Designing a Minibinder for a Sphingomonas M67 Family Peptidase

The target is an M67 family peptidase from Sphingomonas, or possibly one domain of it: MTVEISSAARETMLALAADNPLSEVCGLLFGQGSRIDAVTPVRNVAENPLANFELDPSALFAALREERAGGPTVLGYFHSHPNSLSRPSATDIAMARPDNLIWIIIGNELTAWRSTPFGFRQLRVH

The starting binder is a helical protein of 85 residues: MSYEKLVKKMKKANEAIKEVVEILIEEDDGEEAADFRKEVKKSLRILRKLFKKIESGEGDEEELRKEYREARKELYNIMIDFLKQ

Folding the sequences together gives this model.
Amino acid sequence: MTVEISSAARETMLALAADNPLSEVCGLLFGQGSRIDAVTPVRNVAENPLANFELDPSALFAALREERAGGPTVLGYFHSHPNSLSRPSATDIAMARPDNLIWIIIGNELTAWRSTPFGFRQLRVH
Amino acid sequence: MSYEKLVKKMKKANEAIKEVVEILIEEDDGEEAADFRKEVKKSLRILRKLFKKIESGEGDEEELRKEYREARKELYNIMIDFLKQ
């Protein structure tokens, strides 16, 4: 299984992570099917943003309301790992819903995952 | 992070969640949303009680913060399920 990421979306996520090396940045993924066309950075409201992410509920739920009303499709989330590990953390695994959404994780490289009922399954990135 | 900075951050997050819940309740006042309104109000009450204990310094801080995070996750799940149905 593969995911495609537009150049603009990739550049936005990488720049945000590079500009904030000491905390987890995060945001929303938008697009169609397995193609990510746009991302929206969202404030991380986690208690410990050095090790966790939690999307600002105003932004998250506004996006979900817009999707329900026929607006852009929310494909999933992205977040960065200041510790450079490019795979889901134990906290990510505990937080994830079994909803088949896409998670982009930015550590020393950018990786993509699908949150399945059987855990995270890695996706190949184009 | 200091305890005072953490409590201030948690308070801001609580207000943001409360505002979203109020929007969703006002927009969906029909019969289909009745269970959602009941469940979200119950979840908010639990979250508020936990936050008050944390704010006052009552009890085991680490255990209360764990319960608070679980209560927030549950609240988010209720809201997501409602919007995705």

The site on the target has a hydrophobic helical face (Pro57, Phe61, Leu64) bordered by charged residues, including Glu54, Arg65, Glu67 and Arg68. Loops carrying Val45 to Glu47 and Arg97, along with nearby Ala94 and Met95, complete it. Every structure and binding outcome here comes from computation rather than measurement. Each trial makes one substitution in the working design, the best binder so far.

1. Problem: In the binder's third helix, Lys73 hydrogen-bonds to the backbone of target Ala94 and touches Met95. True or false: with K73W, predicted binding weakens. Solution: True, by a wide margin. Tryptophan still touches target Met95, but its hydrogen bond moves to that residue's backbone. This stretch may prefer a slender, positively charged partner that reaches Ala94.

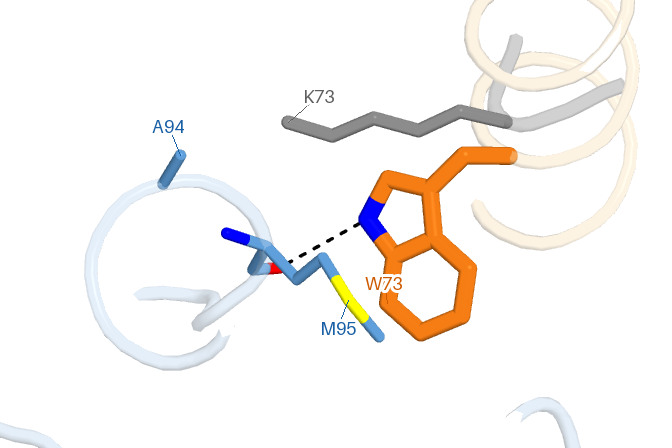
K73W beside target Ala94 and Met95, with the old side chain gray, the new one orange and target residues blue. Each close-up shows one of several predicted models, with close polar atoms joined by dashes; only those that persist from model to model count as bonds in the text.

2. Problem: Binder Arg72, in the third helix, forms a salt bridge with target Glu54. Does R72Q reduce predicted affinity? Solution: Yes, it drops sharply. Glutamine only grazes Glu54, probably because a shorter, neutral side chain supplies neither arginine's reach nor its charge.

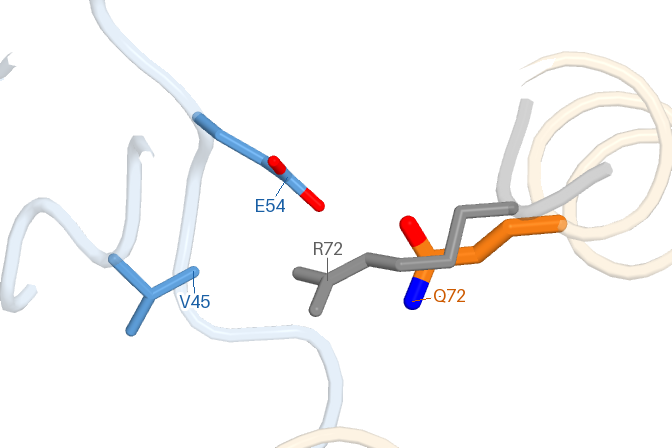
R72Q with target Val45 and Glu54.

3. Problem: Binder Met79, in the third helix, rests against target Phe61. Is M79W expected to bind less well than the working design? Solution: Yes, much weaker binding is predicted. The variant cannot be placed reliably on the target, so its contacts are unknown. A rigid ring system may not fit where flexible methionine does.

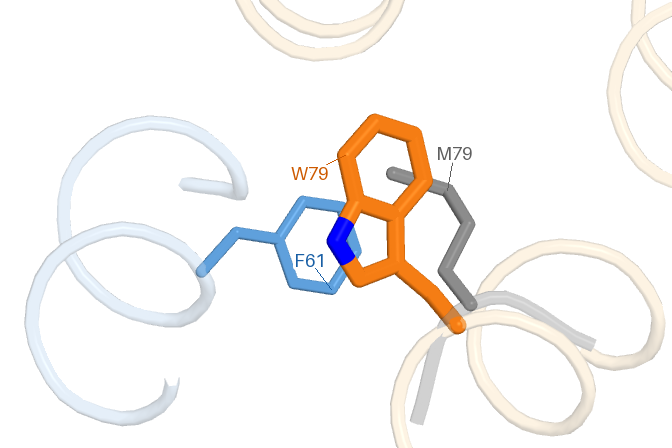
M79W with target Phe61.

4. Problem: Binder Lys84, ending the third helix, pairs with target Glu67. What is the call on K84E: keep, cut or indifferent? Solution: Cut; modelled binding worsens greatly. Glutamate finds a salt bridge with target Arg97 but gives up Glu67 and sits near target Asp99. The lost pair and the repulsion plausibly outweigh the gain.

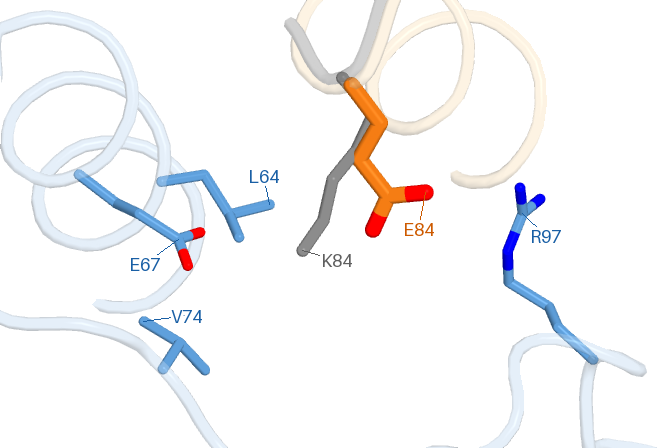
K84E with target Leu64, Glu67, Val74 and Arg97.

5. Problem: Binder Ile80, in the third helix, lies against target Phe61 and Arg97. Can I80W out-bind the working design? Solution: No, it is predicted to fall short. Tryptophan keeps Arg97 and reaches target Leu60, Leu64, Tyr77 and Leu101, but leaves Phe61. A close fit there may matter more than broader contact.

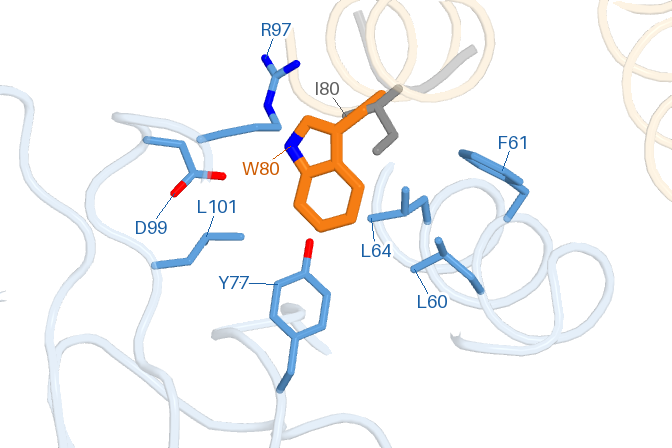
I80W among target Leu60, Phe61, Leu64, Tyr77, Arg97 and Leu101.

6. Problem: Binder Asn77, in the third helix, hydrogen-bonds to target Arg97. Is predicted binding lower or higher after N77F? Solution: Lower. Phenylalanine leans on Arg97 without that bond, while binder Ile80 trades Arg97 for target Leu64. The arginine seems better served by a polar partner here.

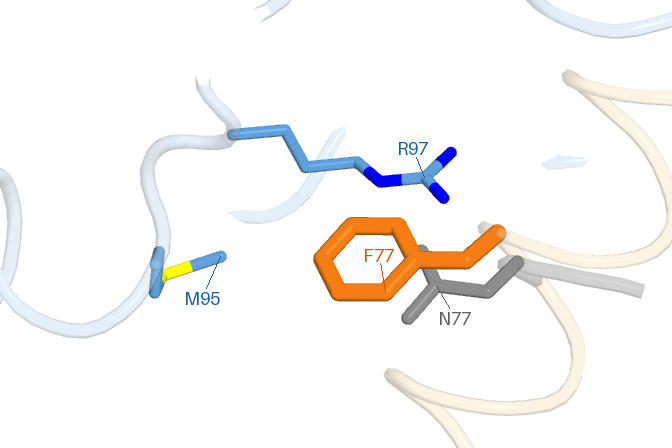
N77F with target Met95 and Arg97.

7. Problem: Binder Met10, in the first helix, just brushes target Glu47. True or false: with M10F, the binder is no longer expected to bind as well. Solution: True, it is predicted to bind less well. The ring settles against Glu47, as does binder Lys9. Pressing a bulky hydrophobic group against a carboxylate may cost more than it returns.

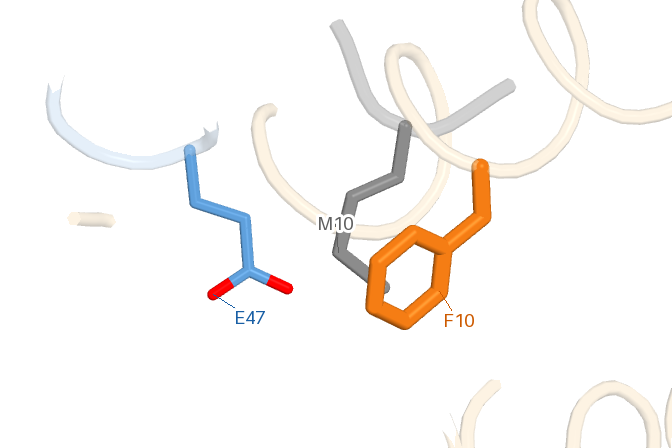
M10F with target Glu47.

8. Problem: Binder Lys9, in the first helix, touches target Val45 and hydrogen-bonds to the backbone of Ala46. Does K9D reduce computed affinity? Solution: Yes, it decreases. Aspartate makes no lasting contact, probably because it is short and cannot donate a hydrogen bond as lysine does.

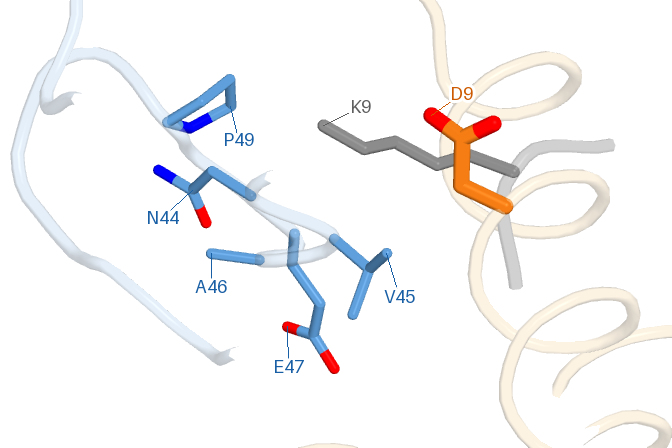
K9D near target Val45, Ala46 and Glu47.

9. Problem: Binder Lys73 contacts target Ala94 and Met95. Is weaker binding predicted with K73M? Solution: Yes, though the computed loss is smaller than with tryptophan. Methionine holds on to neither residue. It resembles lysine in shape but lacks the charged amine, suggesting that the amine secures this contact.

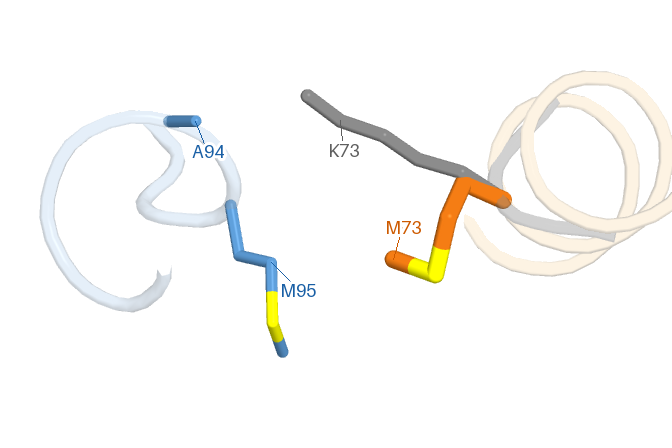
K73M with target Ala94 and Met95.

10. Problem: Binder Glu27, in the first helix, forms a salt bridge with target Arg65. Is E27R one to keep, cut or treat with indifference? Solution: Cut; predicted binding worsens. The new arginine still touches target Arg65, but attraction gives way to neighboring positive charges, the likely source of the penalty.

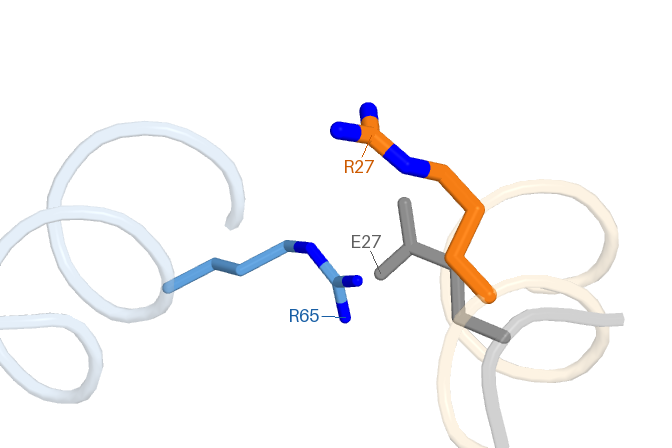
E27R with target Arg65.

11. Problem: Binder Ala71, in the third helix, has no consistent contact with the target. Can A71Q out-bind the working design? Solution: Yes, by a large predicted margin, and A71Q is carried forward. Glutamine also stays off the target, although binder Val20 now touches target Pro57 and binder Asn77 nestles against target Arg97. The effect may be indirect; the contacts do not explain its size.

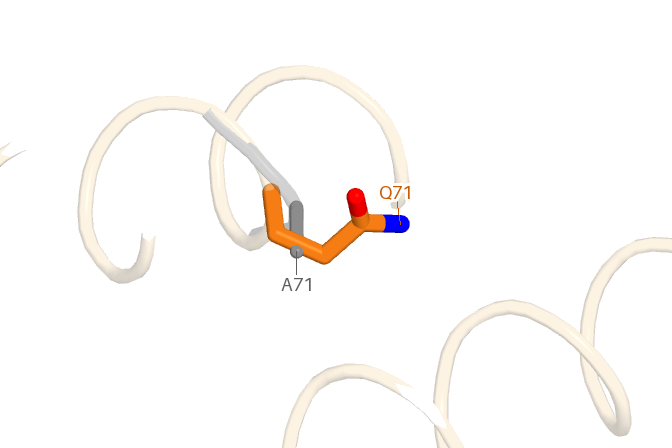
A71Q, with no target residue close enough to draw.

12. Problem: Gln85, the binder's last residue, makes no lasting target contact. Is predicted binding lower or higher after Q85A? Solution: Neither; it is essentially the same, so Gln85 stays. Alanine is equally uninvolved, though binder Arg72 adds packing against target Glu54. This terminal side chain probably contributes little.

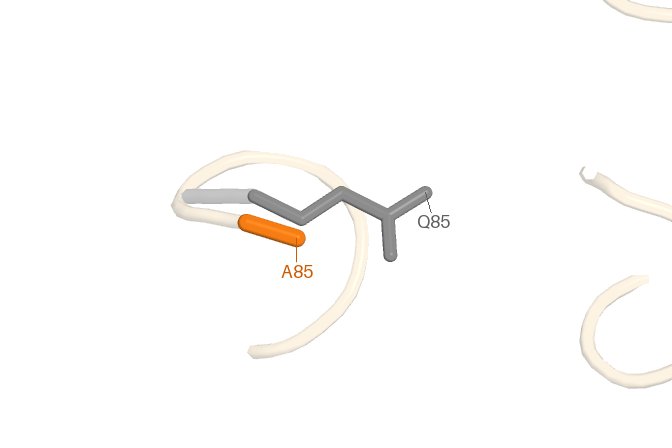
Q85A, with no target residue near enough to show.

13. Problem: Binder Ala13, in the first helix, has no regular target partner. True or false: with A13I, predicted binding falls below that of the working design. Solution: False; the variant is predicted to bind better, and A13I joins A71Q. Isoleucine reaches target Val45, plausibly filling a hydrophobic gap. Binder Ile23 also meets target Arg65, and binder Glu27 pairs with target Arg68, while some packing against target Glu47, Pro57 and Met95 is lost.

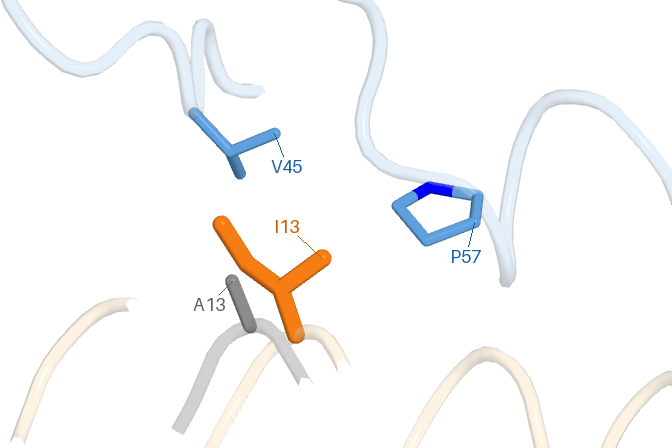
A13I with target Val45 and Pro57.

14. Problem: Binder Met10 now has no persistent target contact. Does M10Q reduce predicted affinity? Solution: Yes, it falls steeply. Glutamine makes no lasting contact either, but binder Leu6 leaves target Glu47, binder Ile13 leaves target Val45, and binder Lys9 changes partners. Since phenylalanine also fares worse, methionine's flexible hydrophobic chain may help position the first helix.

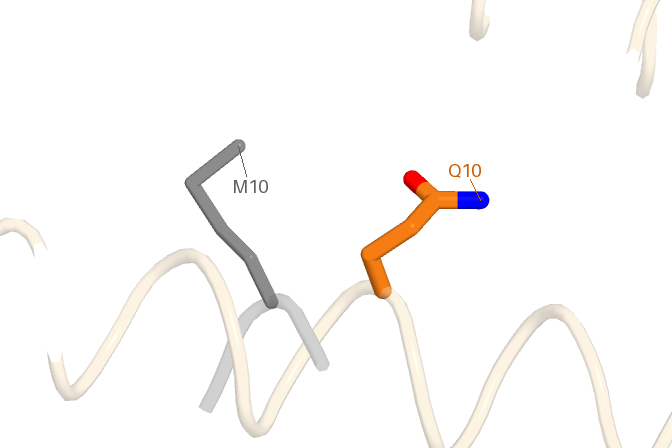
M10Q, with the old binder laid onto the new pose and no target residue close enough to draw.

15. Problem: Binder Arg72 still pairs with target Glu54. Would R72N be expected to bind less well than the working design? Solution: Yes, far weaker binding is predicted. Asparagine hydrogen-bonds to Glu54, and binder Lys9 pairs with that glutamate, abandoning target Val45 and Ala46. Neither contact appears to replace arginine's salt bridge.

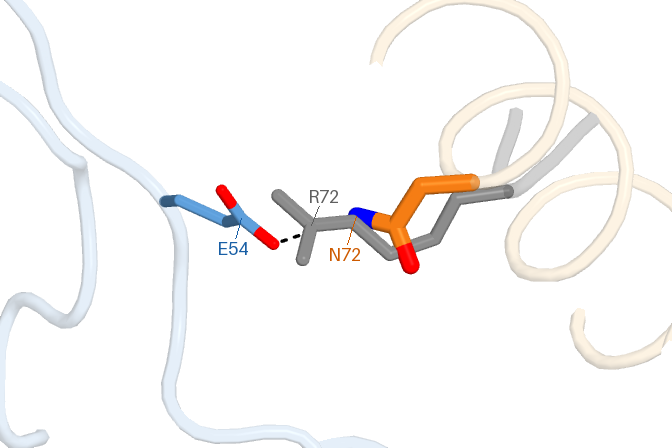
R72N with target Glu54.

16. Problem: Binder Leu24, in the first helix, lies along target Arg65. What is the call on L24R: keep, cut or indifferent? Solution: Cut; computed binding is much worse. The new arginine sits against target Arg68, and binder Glu27 loses its bridges to both target arginines. Extra positive charge probably disrupts the pairing at this basic patch.

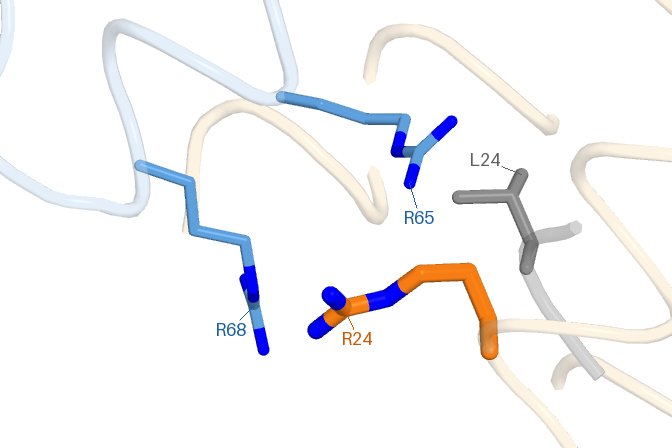
L24R with target Arg65 and Arg68.

17. Problem: R72L replaces the binder arginine that pairs with target Glu54. Can this variant out-bind the working design? Solution: No, it is predicted to fall far short. Leucine scarcely reaches Glu54, and binder Lys9 again leaves the target's Val45 loop for that glutamate. All three replacements tried here remove a positive charge, the likely common cause.

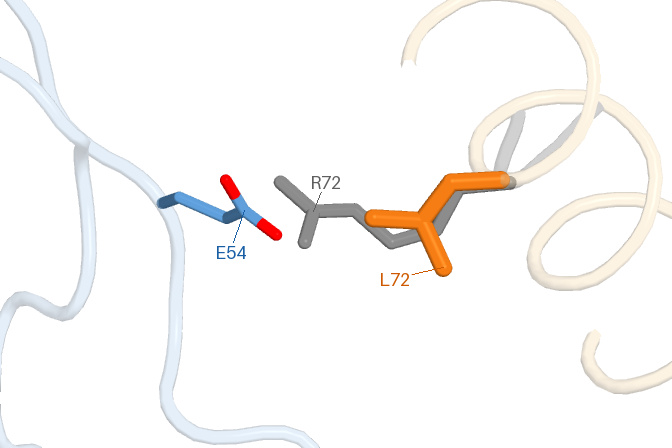
R72L with target Glu54.

The best design is A13I/A71Q, with a confidently modelled interface and far better predicted binding than the start: MSYEKLVKKMKKINEAIKEVVEILIEEDDGEEAADFRKEVKKSLRILRKLFKKIESGEGDEEELRKEYREQRKELYNIMIDFLKQ

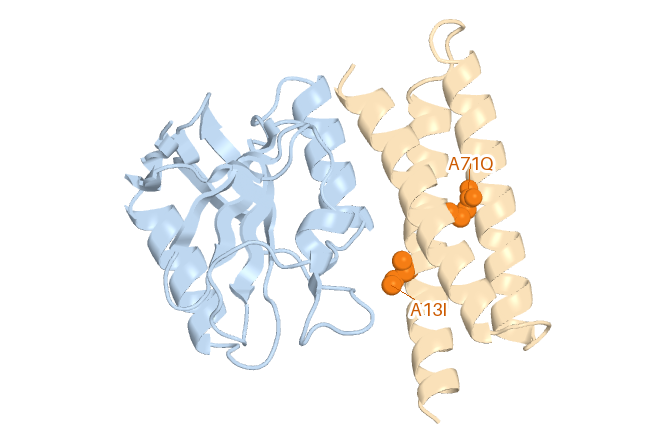
The final complex, with the target pale blue, the binder pale orange and the A13I/A71Q side chains as orange spheres.

The predictions favor a hydrophobic center with complementary charges around it. Binder Val20, Tyr76, Met79, Ile80 and Leu83 gather around target Phe61, while binder Ile17 covers target Pro57 and binder Ile13 meets target Val45. Away from direct contact, the favored binder residues are methionine at 10 and glutamine at 71.

At the rim, the predictions favor arginine at binder position 72 for target Glu54, lysine at 84 for target Glu67, and lysines at 9 and 73 for the backbones of target Ala46 and Ala94. Binder Glu27 and Asp28 supply acids for the patch of target Arg65 and Arg68, and binder Asn77 and Asp81 give target Arg97 polar partners. The changes to avoid in the binder are large aromatics at 10, 73, 77, 79 and 80, glutamine at 10, neutral residues at 72 and 73, acids at 9 and 84, and arginine at 24 and 27.